The surface that this nanobody covered on its target, a NIPSNAP domain-containing protein, was largely helical, with a short stretch of strand and neighbouring loops alongside. It set small alanines and larger aliphatic side chains among glutamates. Nothing here was measured experimentally: both the structures and the effects on binding were computed.

Target sequence: MLVEQRTYWLKPGSVSTFLSLYEAEGLAIQAGALGRLLGYYFSETGDLNRVIQLWGFDSFEDRTRRKAILSGNPQWKSFVGRAGSMIERQSTELLTPAPFSPVS

Starting nanobody sequence: DVQLVESGGGLVQAGGSLRLSCAASGFTGPALWMYWGRQAPGKGREWVSGISERRDYTAYAKSVKGRFTISRDNAKNTLYLQMNNLKPEDTALYYCARLVRDGYVQLYWGQGTQVTVSS

Co-folded model of the target and the binder:
Amino acid sequence: MLVEQRTYWLKPGSVSTFLSLYEAEGLAIQAGALGRLLGYYFSETGDLNRVIQLWGFDSFEDRTRRKAILSGNPQWKSFVGRAGSMIERQSTELLTPAPFSPVS
Amino acid sequence: DVQLVESGGGLVQAGGSLRLSCAASGFTGPALWMYWGRQAPGKGREWVSGISERRDYTAYAKSVKGRFTISRDNAKNTLYLQMNNLKPEDTALYYCARLVRDGYVQLYWGQGTQVTVSS
Repeated sequence: MLVEQRTYWLKPGSVSTFLSLYEAEGLAIQAGALGRLLGYYFSETGDLNRVIQLWGFDSFEDRTRRKAILSGNPQWKSFVGRAGSMIERQSTELLTPAPFSPVS
Repeated sequence: DVQLVESGGGLVQAGGSLRLSCAASGFTGPALWMYWGRQAPGKGREWVSGISERRDYTAYAKSVKGRFTISRDNAKNTLYLQMNNLKPEDTALYYCARLVRDGYVQLYWGQGTQVTVSS
């Protein structure tokens, strides 16, 4: 399994607003396209106002295909247009689970 | 073995109404959210409506707002979509989905029920 970690740095004070909008209007679209949401977190300490997501894929090809489905979805584009103003920076990292990871 | 089974589709004239049902079985915990989606010929899957389990929040796509109503019956473990003032552009395969946490968050999909709106 391939794991993608996505990190958003949100505008201060917008974490609660972002999470509420995402749960209502974005989560089903993204999860339906990407398949496996392994975890979704927001920061308690350190660099505040971060949202951290973990997504599971079968392979690089599976990720490429699913990301194309998501990016081609007009309703996802509309969600991103409304929510994107709250995102100041984002990053993505691809990870391989260790053999003892709860998810492999 | 989890299952989602849609019913209530059919052929209807423009301006008419249909009520879709989705019976869920085999799920051991509450849904985080339940949804209706649709897929018209030659088009991608479109989100139509959603309802949260505990908070009774509902959300609708712009194209159906004011015409469609999502609801659920927890005792029967059944999701509904009341579709009024149907238009030819509503013609699609309609399917329900259940957002579940079981090790990870995943959507389960039904096979769908066909709705055809004739002019």

Residues were numbered sequentially along each chain, without an antibody scheme. The binder's W33 and Y35 in CDR1, W47 in the framework, and L99 and L107 in CDR3 lay against the target helix spanning E23 to I29, while its Y104 and V105 in CDR3 met the strand. Each design was made from and compared with the reference, the best design so far, initially the starting sequence.

The first design combined L99I and Y104I. In the binder, L99 had rested on target L27, and Y104 on target R36 and L38. Predicted binding by this variant trailed that of the reference. It could not be placed reliably on the target, and although a branched isoleucine might have fitted either site poorly, the two effects were inseparable.

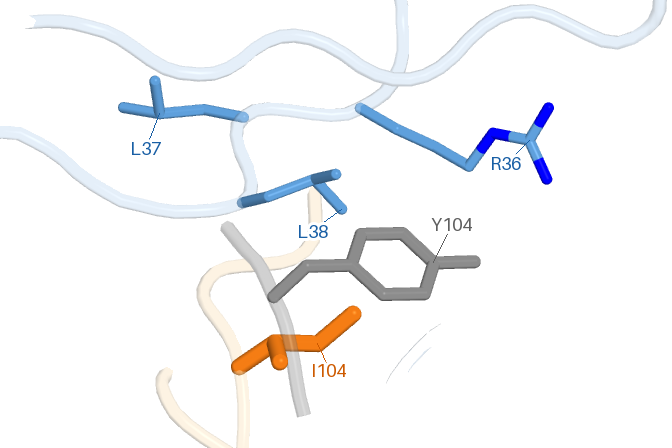
Y104I laid onto the reference pose, with the old side chain gray, the new one orange and target R36, L37 and L38 blue. Here and below, any dashes link polar atoms that lie close in one sampled model; the description keeps to bonds found in a majority of the models.

W33Y replaced the binder's indole, which lay over target E23 and A24, with a phenol. According to the prediction, the variant bound worse than the reference. No dependable pose emerged, but the tyrosine hydroxyl may have been awkward to accommodate against the helix.

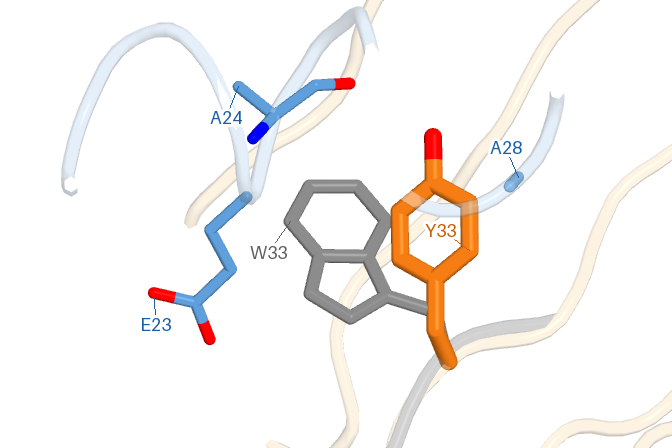
W33Y laid onto the reference pose, beside target E23, A24 and A28.

The same mutation over E23 and A24 was then paired with Q106R, at a CDR3 glutamine that only grazed target G35. Next to the reference, this variant was expected to bind worse. Its contacts were uncertain, and the arginine evidently did not make up for the tyrosine.

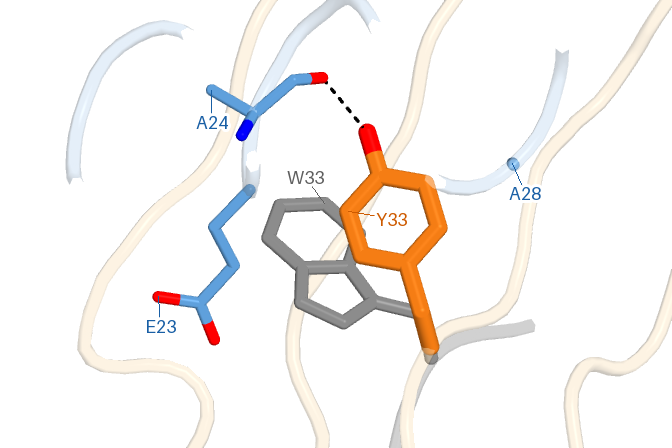
W33Y with target E23, A24 and A28.

Another design joined W33Y to V105L. Besides the tryptophan on the helix, this replaced a valine that packed against target L37 and shared a backbone hydrogen bond with it. In the model, the pair appeared to leave the nanobody worse at binding. There was no trustworthy pose, and W33Y alone could have accounted for the loss.

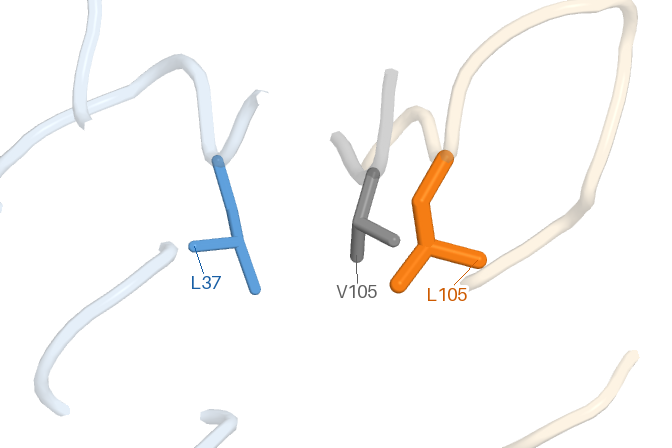
V105L superimposed on the reference pose, beside target L37.

Y35L and V105L put leucines in place of the binder's tyrosine on target A28 and its valine on target L37. Computed binding fell behind that of the reference. The new contacts were unresolved; losing a flat ring over the alanine or crowding the strand could each have been responsible.

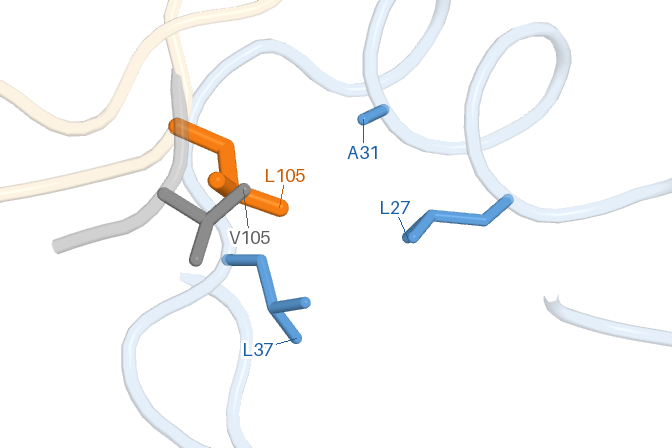
V105L with target L27, A31 and L37.

Y35V and Y104Q exchanged two binder tyrosines, one on target A28 and the other on target R36 and L38. The prediction had this variant binding less well than the reference. It found no convincing placement, perhaps because valine and glutamine offered less packing surface than the rings.

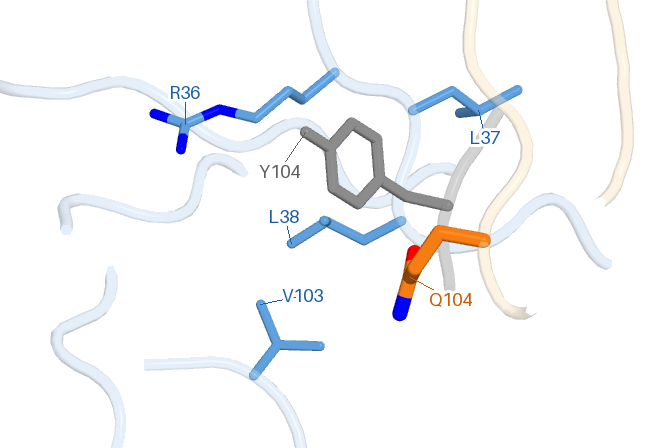
Y104Q laid onto the reference pose, with target R36, L37, L38 and V103.

L99Y alone changed the CDR3 leucine that touched target L27. Compared with the reference, the variant was predicted to bind more weakly. Its pose was uncertain, but a long, rigid phenol plausibly suited this aliphatic contact less than leucine did.

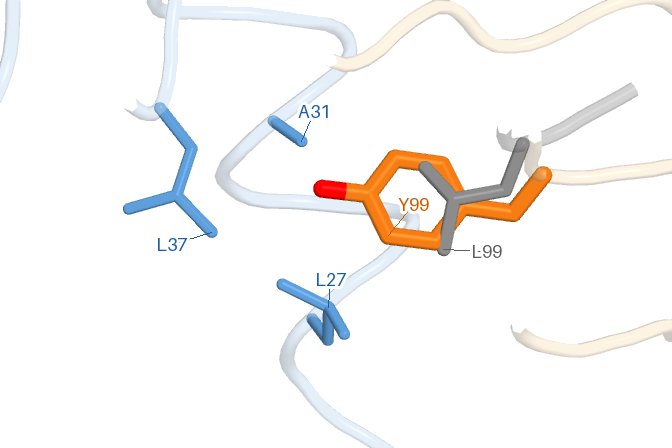
L99Y with target L27, A31 and L37.

W33H and L99D altered the binder's contacts along the helix, with target E23 and A24 and with target L27, respectively. In the model, these mutations appeared to weaken binding. No reliable complex was obtained. Both side chains were more polar, and a carboxylate would probably have been costly to bury against leucine.

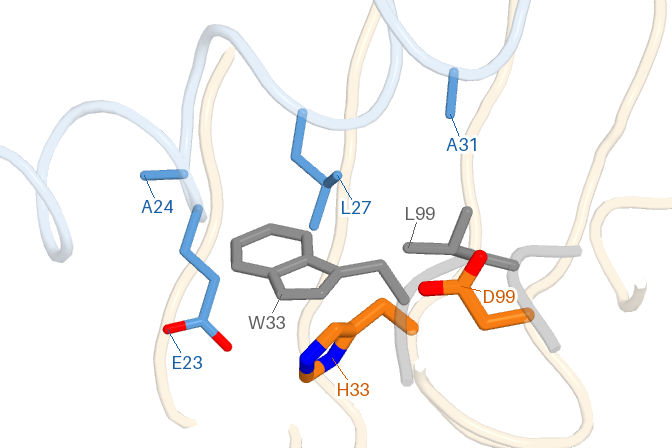
W33H and L99D laid onto the reference pose, with target E23, A24, L27 and A31.

Y35H and L107S changed two binder residues that converged on target A28. Modelled binding trailed that of the reference. The contacts could not be established, though smaller, polar residues would likely have covered the alanine's methyl group less well.

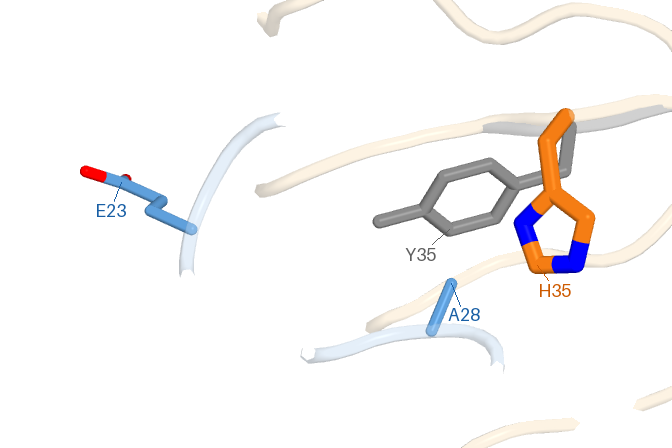
Y35H superimposed on the reference pose, beside target E23 and A28.

Y104D put an aspartate where the binder's ring had lain on target R36 and L38. According to the prediction, this variant bound worse than the reference. It had no well-defined pose. Any attraction to the arginine apparently did not repay the loss of aromatic packing, in keeping with the earlier isoleucine and glutamine designs.

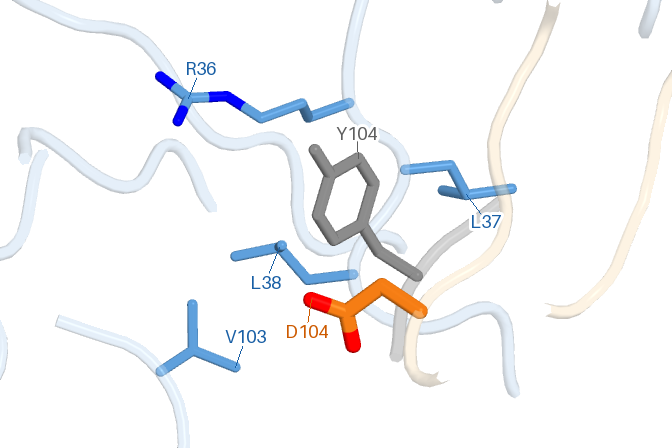
Y104D laid onto the reference pose, with target R36, L37, L38 and V103.

Y57R replaced a CDR2 tyrosine that had no lasting contact with the target. Next to the reference, the variant was predicted to bind far better. The arginine packed against target S20, hydrogen-bonded to both its side chain and its backbone, and formed a salt bridge with target E23. Its reach and positively charged, hydrogen-donating tip probably supplied a new anchor on the helix. This design became the reference.

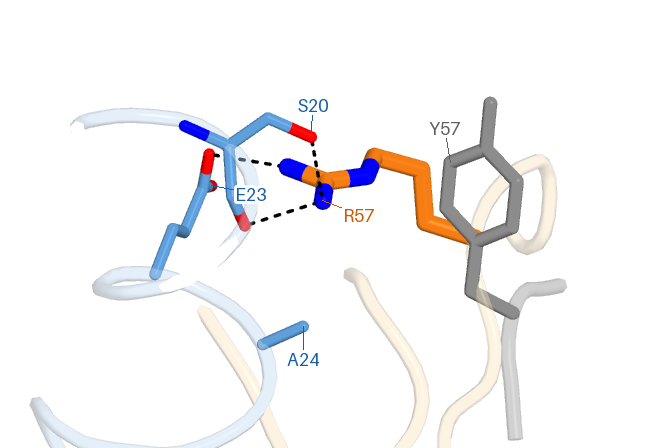
Y57R with target S20, E23 and A24.

On that background, W33Y was combined with R55G. The binder's W33 now hydrogen-bonded to target E23 as well as covering E23 and A24, whereas its R55 in CDR2 had no consistent partner. In the model, the pair left the nanobody far worse at binding. No credible pose remained. Tyrosine had already been unfavorable at position 33, and glycine may also have loosened CDR2.

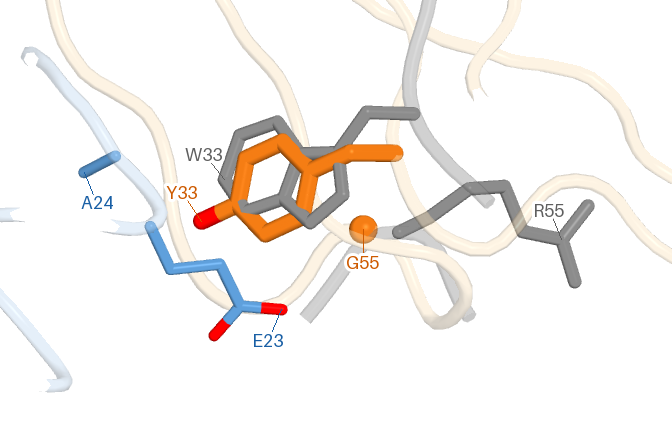
W33Y and R55G with target E23 and A24.

R57L and L107G replaced the binder's arginine on target S20 and E23 and its leucine on target A28. Predicted binding fell far short of that of the reference. The geometry was unresolved, but leucine could not have made the arginine's polar bonds, and glycine had no side chain to lay on A28.

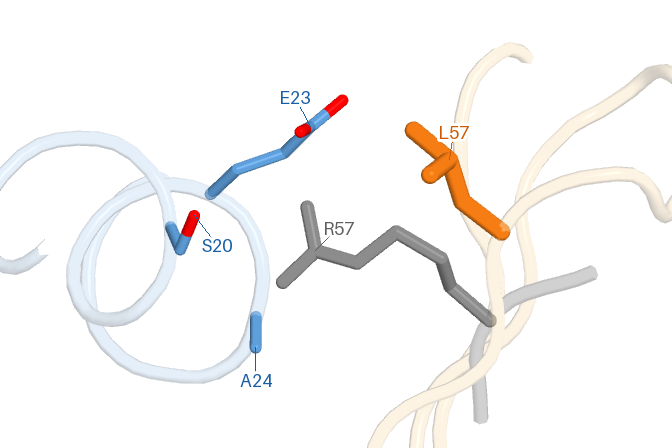
R57L with target S20, E23 and A24.

L107I exchanged the binder's leucine on target A28 for its isomer. The calculation had this variant binding worse than the reference. Isoleucine still touched A28, so the contacts did not explain the loss; branching nearer the backbone may have made for a poorer fit.

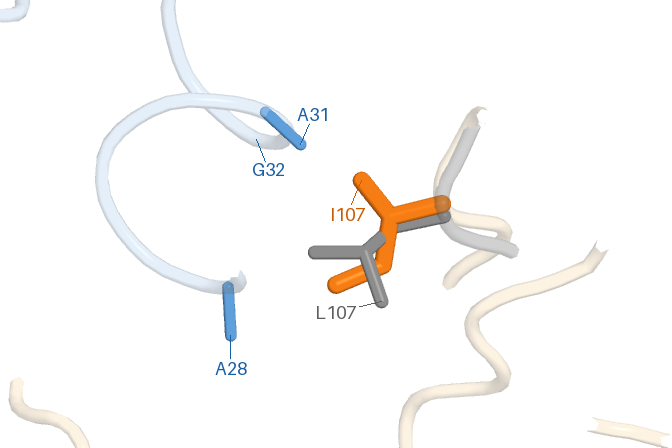
L107I with target A28, A31 and G32.

Y35K and R57N changed the binder's ring on target A28 and its arginine on target S20 and E23. Beside the reference, this variant was expected to bind far worse. It could not be positioned with confidence. Asparagine lacked arginine's reach and charge, while lysine brought a charge to a nonpolar contact, and either might have mattered.

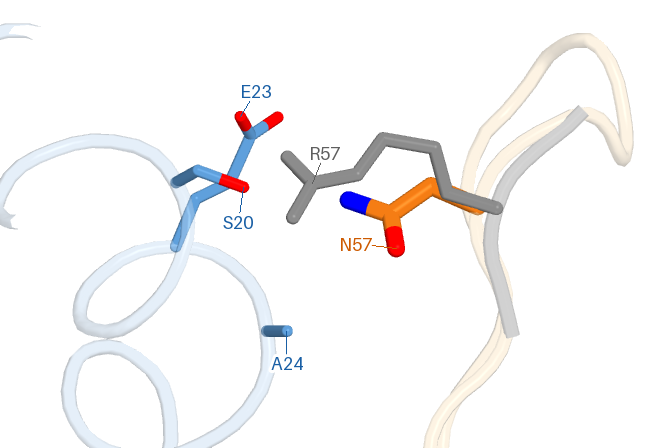
R57N laid onto the reference pose, with target S20, E23 and A24.

A59E and L107F enlarged two binder residues, a CDR2 alanine against target A24 and the leucine against target A28. In the model, they appeared to weaken binding greatly. No dependable pose was found. Glutamate may have been repelled by the acidic helix, or either larger side chain may have lacked room.

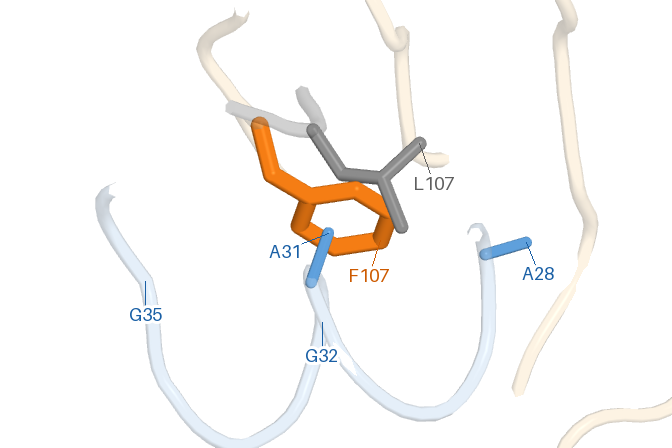
L107F with target A28, A31, G32 and G35.

L32G in CDR1 and E53L in CDR2 changed residues that made no persistent contact with the target. Predicted binding surpassed that of the reference. Neither new residue engaged the target steadily, but the binder's Y35 gained a hydrogen bond to the backbone of target E23, and its W47 gained packing on target E25 and regained it on I29. The benefit seemed indirect, perhaps through a resettling of the loops, and could not be assigned to either mutation. Both were carried forward in the new reference.

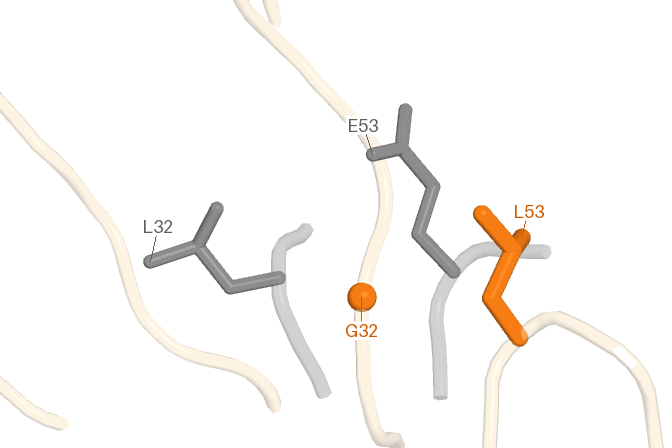
L32G and E53L, with no target residue near enough to be drawn.

W33F was then paired with Q106R. The binder's tryptophan had covered target E23 and A24 and hydrogen-bonded to E23, while its glutamine had brushed target G35. According to the prediction, this variant bound better than the reference. Phenylalanine kept the packing without the hydrogen bond, and arginine still only skimmed G35, so the contacts did not account for the gain. A ring without a hydroxyl may have fitted well, or the added positive charge may have helped. Both mutations were kept.

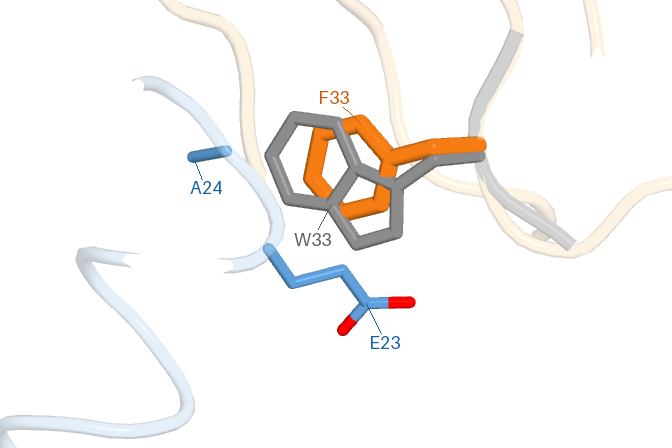
W33F with target E23 and A24.

This design, carrying L32G, W33F, E53L, Y57R and Q106R, was the best overall. Its interface was modelled with confidence, and it was predicted to bind far better than the starting nanobody.

Final sequence: DVQLVESGGGLVQAGGSLRLSCAASGFTGPAGFMYWGRQAPGKGREWVSGISLRRDRTAYAKSVKGRFTISRDNAKNTLYLQMNNLKPEDTALYYCARLVRDGYVRLYWGQGTQVTVSS

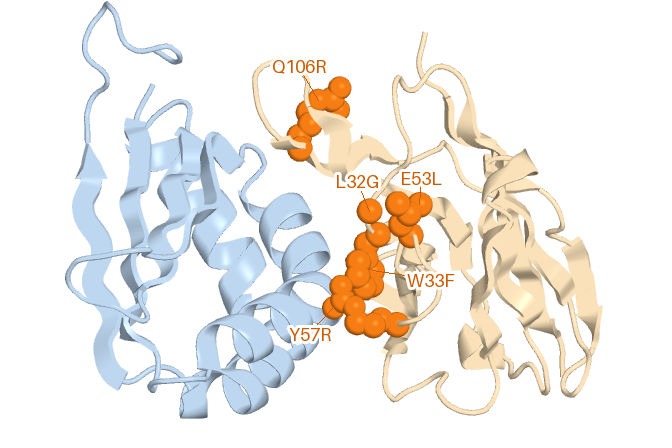
The whole final complex, with the target pale blue, the binder pale orange and side chains that differ from the start as orange spheres.

The predictions favored a binder that covered the helix with nonpolar side chains and added a polar anchor. The clearest preference was for arginine at binder position 57, which still hydrogen-bonded to target S20 in the final model, although its salt bridge with E23 was no longer evident. The favored aromatic cover came from F33 on target E23 and A24, Y35 on A28, and W47 on E25, I29 and Q75. A small A59 sat against target A24 and E25, and leucines at 99 and 107 met target L27 and A28. At the strand, the favored binder kept Y104 on target R36 and L38, and V105 paired with the backbone of target L37.

Single mutations argued against tyrosine at binder positions 33 and 99, aspartate at 104 and isoleucine at 107. With less certainty, because the mutations came in pairs, the predictions also disfavored replacing Y35, lengthening V105, placing an acid at 59 or 99, and making residue 107 much smaller or aromatic.